# Tuning a minibinder against the sulfur reduction protein DsrE

The target is the sulfur reduction protein DsrE from Desulfonatronum sp. SC1: MNVAYVFSTQNSHYILSNMILPQLKQGGHGLTVVGMFFFVDNTFMLVKGNDIGERLTKISQETGILIMACDKWAFVRKINDDLVAAARLGCFPDLHAALKDVALSQVITL

The starting design is a 75-residue minibinder: SRLTPEEATERAIEALERAIESGEIPEIDLDEIREILRQVLLLTPRVTYIQAVGDKLVIVTIDAEAGTVTRRISN

Co-folded model of the target and the binder:
Amino acid sequence: MNVAYVFSTQNSHYILSNMILPQLKQGGHGLTVVGMFFFVDNTFMLVKGNDIGERLTKISQETGILIMACDKWAFVRKINDDLVAAARLGCFPDLHAALKDVALSQVITL
Amino acid sequence: SRLTPEEATERAIEALERAIESGEIPEIDLDEIREILRQVLLLTPRVTYIQAVGDKLVIVTIDAEAGTVTRRISN
């Protein structure tokens, strides 16, 4: 089953760091993650040198998981030029376009 | 037939309202999540919202086509 994540709250950091990423690396996640969209202050996780963003870069290079940072929030926070290699800037319409041909079973927002 | 994004969002909000009134899920700020729901429901009619409450996760799955909400609690 194909899923996408939207990280929009302060809980996103804990869950991504301690549950999602370990499960993707070690196996046992159980779902095929096709994309992750980082919204609001969760875009800070994708700043160069951030542990989570660097771990995601390795996973994305190996699996093709789309990593997208909200472009408006990245610009407002002035980090748009300092994102990790895997991160692509975009807005929700860009996310929709990137995942249009994927048969998503659900979106998980946290 | 197919729901429009607006119809799917309204069904999701109505299902959440019913679940809050019945006590099945905790009260949440529906205005805060409405725009997120509108955007993600364009991708799929099934959306899972996860909220940390204390040391537990409250996992709420919304099926906008069925107009249903289910809840799980996990550590």

The site combines an exposed strand of the target, Q106 to L110, with a largely hydrophobic patch beside it. The binder's first strand pairs with the target's through backbone hydrogen bonds from R46, T48 and I50. Its second helix lays I36, Q39, V40 and L43 across the patch, which includes the target's F39, F92, L95, H96 and V107.

All structures and binding outcomes here are computed, and none has been measured. Each design is made from the running best and compared with it.

## 1. I50V in the first strand

Does I50V make this a weaker binder? No, it is predicted to be about equivalent, and the running best stays.

Valine is isoleucine minus one carbon, and both branched side chains suit a strand. The backbone hydrogen bond to the target's T109 survives, while the side chain trades its contact with I108 for one with L110. That exchange may roughly balance.

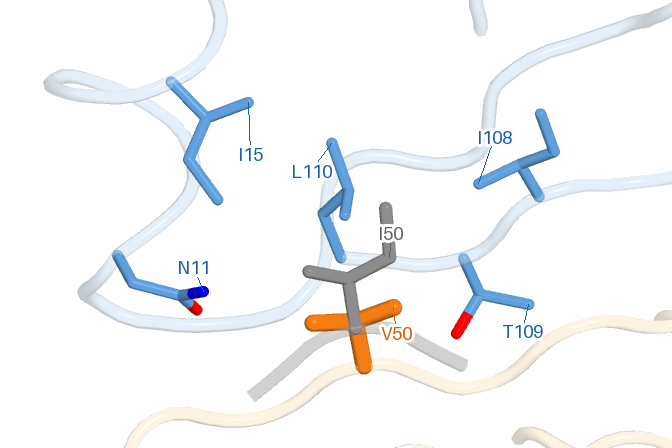
I50V near the target's I108, T109 and L110, with the old side chain in gray, the new one in orange and target residues in blue. In every panel, a dashed line is a polar contact in that particular model; the text follows the consensus of the predictions, so the two can differ.

## 2. V47F in the first strand

Which direction does binding move with V47F? Sharply downward in the prediction, so the change is dropped.

The binder's V47 only grazes the target's V107 and T109, and with phenylalanine there the complex has no reliable model. Position 47 sits between two residues that pair with the target strand, so a large ring may disturb that pairing or the binder's own fold.

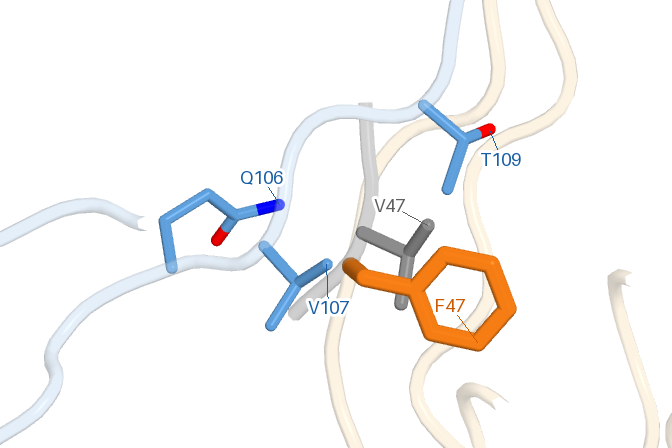
V47F beside the target's Q106, V107 and T109.

## 3. A52G in the first strand

Would A52G leave the design binding any differently? Yes, it is predicted to bind more strongly, and it becomes the running best.

Alanine hardly reaches the target's N11, whereas glycine makes a backbone hydrogen bond to it. The binder's R46 also gains a hydrogen bond to the backbone of the target's S105, though packing on I108 and M19 is lost. Glycine's flexibility may let the strand settle into these polar contacts.

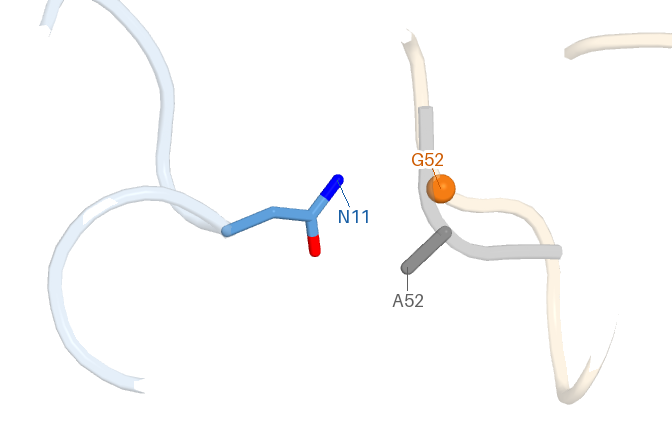
A52G next to the target's N11.

## 4. T48F in the first strand

How does T48F fare against the running best? It is predicted to fare worse and is not kept.

Threonine's hydroxyl can hydrogen bond, and the binder's T48 has such a bond to the target's Q106. Phenylalanine packs against Q106 and I108 and preserves the backbone pairing, but loses that bond. The added packing apparently does not make up for it, even with a new hydrogen bond from the binder's T44 to the target's S105 backbone.

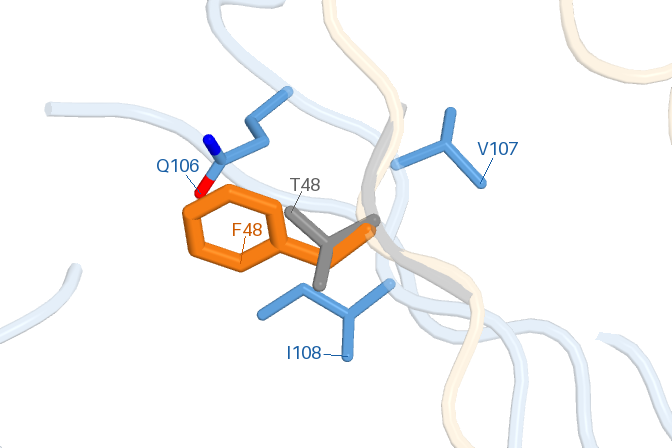
T48F with the target's Q106, V107 and I108.

## 5. E32Y and I36M in the second helix

Do E32Y and I36M give the target a stronger partner? No, the prediction is for an equivalent one, and neither is carried forward.

The binder's E32 just brushes the target's V40. Tyrosine reaches further, packing on the target's S8, F39 and V40 and hydrogen bonding to the S8 backbone. Meanwhile, methionine at 36 leaves the target's F39 for T109. A gain at one position could be masking a loss at the other, but the pair cannot tell us.

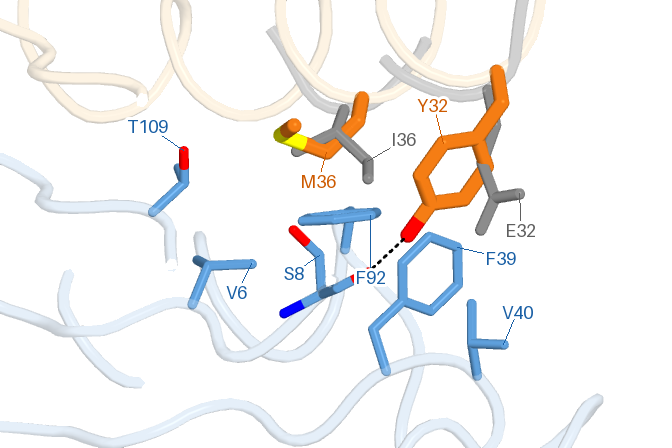
E32Y and I36M among the target's S8, F39, V40 and T109.

## 6. L43M and I50K across helix and strand

Would you expect L43M with I50K to help the binder engage? Predicted engagement is essentially unaffected, so the running best stands.

Methionine keeps leucine's contacts with the target's L95 and H96 and swaps V107 for L104, a plausible fit for another flexible hydrophobic side chain. Lysine at 50 retains both the backbone bond to the target's T109 and the packing on L110, probably using the carbon stretch of its side chain.

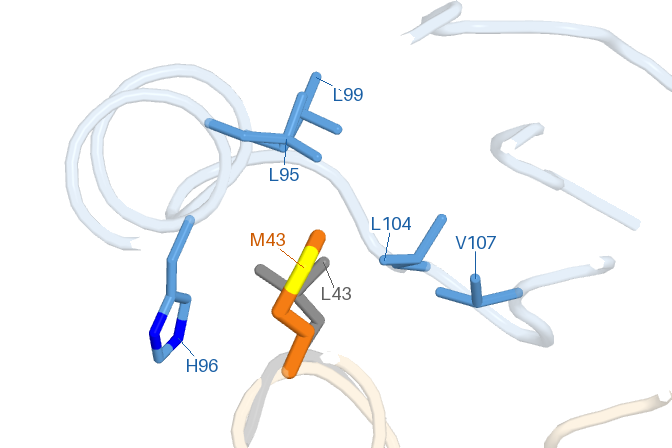
L43M amid the target's L95, H96, L104 and V107.

## 7. V40R and T48Y across helix and strand

Do V40R and T48Y weaken the binder? Yes, it is predicted to be far weaker, and both are discarded.

No dependable bound arrangement emerges. The binder's V40 had rested on the target's V107, a hydrophobic spot where a long, charged arginine may not fit. Tyrosine replaces the threonine that bonded to the target's Q106, where phenylalanine has already done poorly. Either change, or both, could be responsible.

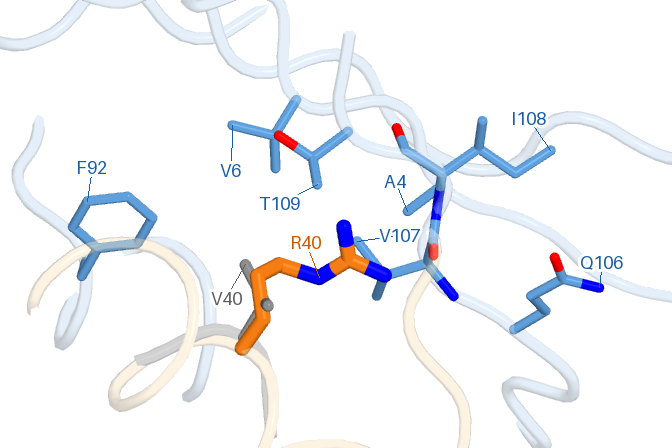
V40R, laid onto the earlier design's pose, near the target's V6, F92, V107 and T109.

## 8. Q39K and L43Y in the second helix

Which way does binding go with Q39K and L43Y? The prediction falls steeply, and the pair is left behind.

Before the changes, the binder's Q39 lies on the target's F92, and its L43 nestles among L95, H96 and V107. Afterward, the binder cannot be placed with confidence. Tyrosine may be too bulky for leucine's niche, though the new charge at 39 could also contribute.

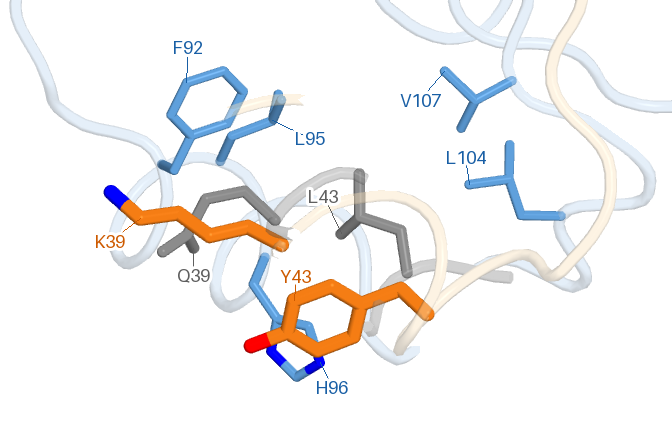
Q39K and L43Y, laid onto the earlier design's pose, by the target's F92, L95, H96 and V107.

## 9. L43K and R46L across helix and strand

Would L43K with R46L bind any differently from the running best? Yes, far more weakly by prediction, so neither stays.

The model is too uncertain to show new contacts. Lysine brings a charge to leucine's largely hydrophobic surroundings, and leucine at 46 lacks the polar side chain with which arginine could reach the target's S105 backbone. Both are plausible costs, and this design does not separate them.

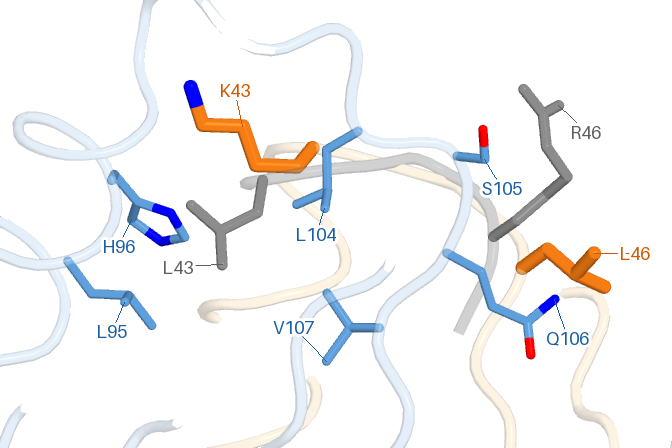
L43K and R46L near the target's L95, H96, S105 and V107.

## 10. I36R and L43V in the second helix

How does the design with I36R and L43V compare? It is predicted to fare much worse and is set aside.

The binder's I36 had packed against the target's F39, and its L43 against L95, H96 and V107. The variant has no trustworthy docked structure. Arginine may bury a charge beside the aromatic ring, while valine may be too short to fill leucine's place and is less comfortable in a helix.

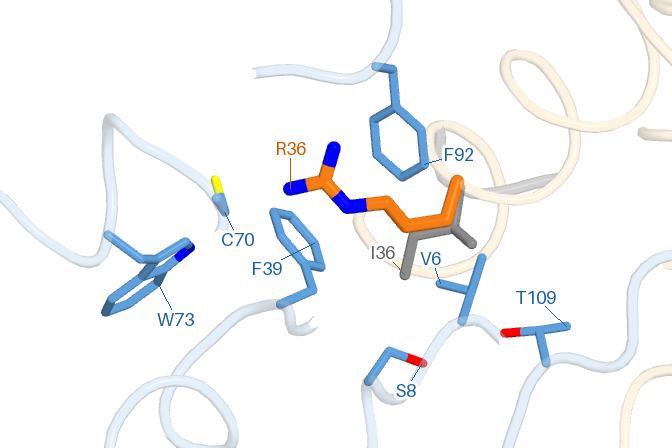
I36R, laid onto the earlier design's pose, near the target's V6, F39, F92 and T109.

## 11. Q39H and Y49R across helix and strand

Do Q39H and Y49R make a stronger partner for the target? Yes, a much stronger one in the prediction, and this becomes the running best.

Histidine packs on the target's F92 as glutamine did, and arginine packs on T109 as tyrosine did. Elsewhere, the binder's E32 gains a hydrogen bond to the target's S8, L43 reaches L104 and I50 regains I108. The bonds to the target's S105 and N11 disappear, as does packing on F39.

Histidine's ring may suit the aromatic F92, and arginine may suit the polar surface around T109. Still, the contacts do not explain so large a gain, and neither change can be credited alone.

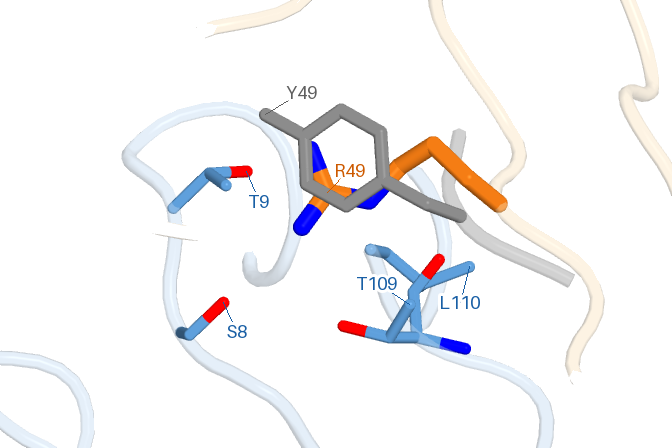
Y49R beside the target's S8, T9, T109 and L110.

## 12. G52Y in the first strand

Should G52Y help the binder engage the target? Yes, it is predicted to help, and it becomes the new running best.

By now the binder's G52 makes only glancing contact with the target's N11. Tyrosine packs against both N11 and I15, and on the binder's helix I36 recovers the target's F39, although a few contacts elsewhere are lost. Glycine's earlier advantage was therefore probably not about being small. Both favorable changes at 52 improve contact with N11, one through the backbone and the other with a ring.

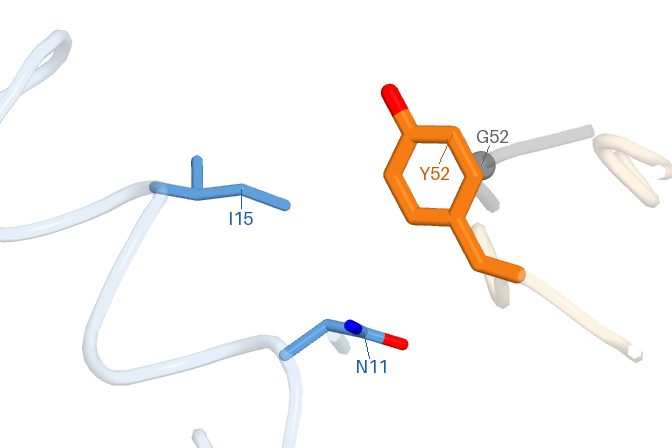
G52Y against the target's N11 and I15.

## 13. E32M and I50V across helix and strand

Is the binder weaker with E32M and I50V? Yes, it is predicted to be weaker, and the running best is unchanged.

Methionine at 32 reaches the target's F39, and valine at 50 keeps isoleucine's contacts with T109 and L110. The helix contacts rearrange: the binder's I36 leaves the target's F39 and T109 for V6, and the binder's V40 also loses T109. That reshuffle may cost more than it adds.

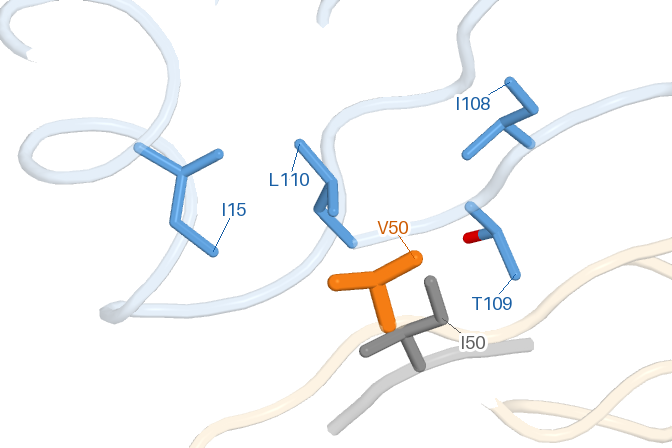
I50V, from the design also carrying E32M, with the target's I15, I108, T109 and L110.

## 14. I50V in the first strand, on its own

Which direction does binding move with I50V alone? Downward, according to the prediction, so isoleucine stays.

Valine again holds the backbone bond to the target's T109 and packs on L110. The binder's I36 loses T109 while R46 gains Q106, which hardly explains the drop. This change is enough to hurt without E32M, yet it was neutral in the starting design, so its effect seems to depend on the surrounding sequence.

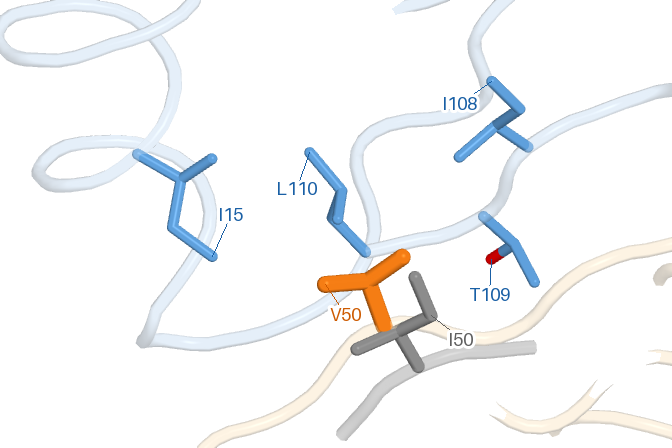
I50V alone, near the target's I15, I108, T109 and L110.

## 15. V40S in the second helix

Would V40S leave the design binding any differently? No, predicted binding is about the same, and valine is retained.

Serine still touches the target's V107 but gives up valine's contact with T109. That contact appears dispensable, and a small polar residue seems acceptable here. Together with the design containing V40R, this hints that compactness matters more than hydrophobicity at the binder's position 40.

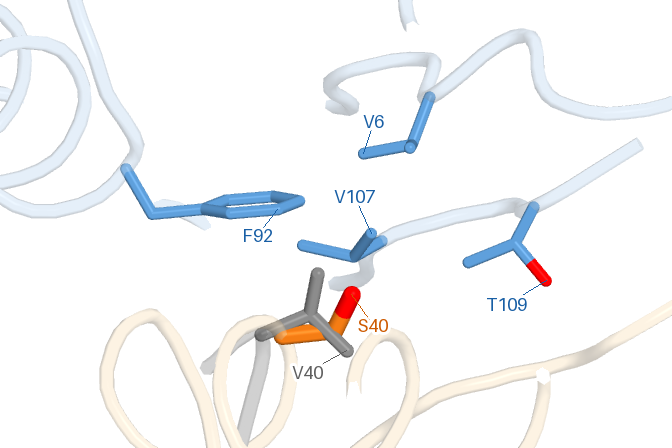
V40S by the target's V6, F92, V107 and T109.

## 16. E32D in the second helix

How does E32D fare against the running best? It is predicted to fare worse and is not adopted.

Glutamate skims the target's V40, and the shorter aspartate only skims S8 and T9. The binder's R46 loses its hold on the target's S105 and the binder's V40 loses T109, while other packing contacts appear. Aspartate is less favorable in helices, which may matter, but the contacts offer no clear cause.

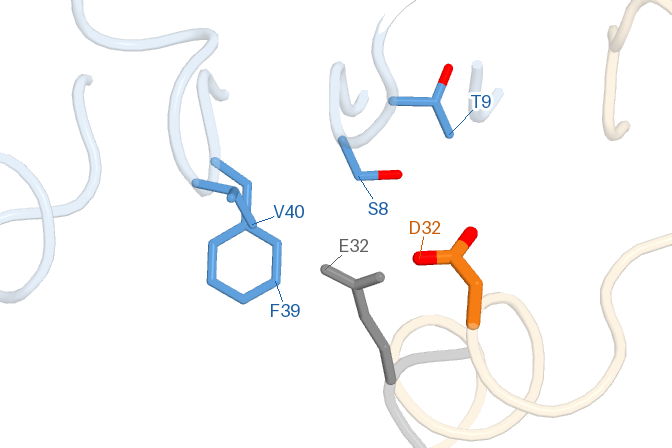
E32D near the target's S8, T9, F39 and V40.

## What this target wants from a binder

The best design overall is design 12, which carries Q39H, Y49R and A52Y, the last reached by way of glycine: SRLTPEEATERAIEALERAIESGEIPEIDLDEIREILRHVLLLTPRVTRIQYVGDKLVIVTIDAEAGTVTRRISN

It is predicted to bind far better than the start, with a confidently modelled interface.

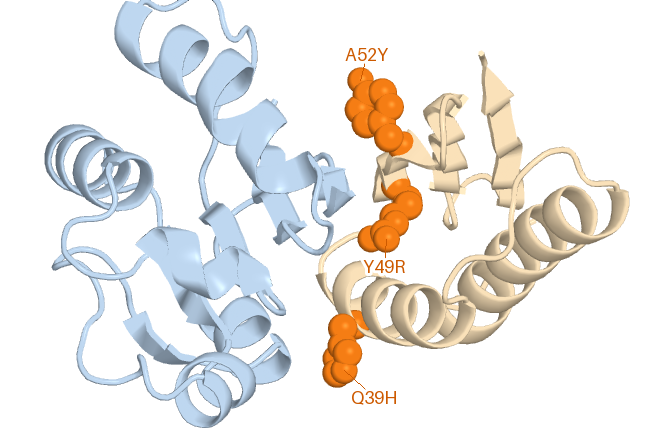
The whole final complex, with the target in pale blue, the binder in pale orange and the side chains that differ from the start as orange spheres.

The predictions favor a binder strand that pairs with the target's V107 and T109 through the backbone at positions 46, 48 and 50. Along it, they favor threonine at 48 to hydrogen bond with the target's Q106, isoleucine over valine at 50, and tyrosine at 52 to cover N11 and I15. In the final model, the binder's R46 bonds to the target's S105 backbone, and its R49 bonds to S8 and T109.

On the binder's helix, they favor a hydrophobic residue at 36 near the target's F39, a compact one at 40 over V107, and leucine or perhaps methionine at 43 against L95 and H96. Histidine at 39, lying on the target's F92, is favored in combination with R49.

They argue against phenylalanine at the binder's 47 or 48 and aspartate at 32. Arginine at 36 or 40, lysine at 39, leucine at 46, tyrosine at 48, and tyrosine, lysine or valine at 43 also call for caution, though each appeared only as half of a pair predicted to bind far worse.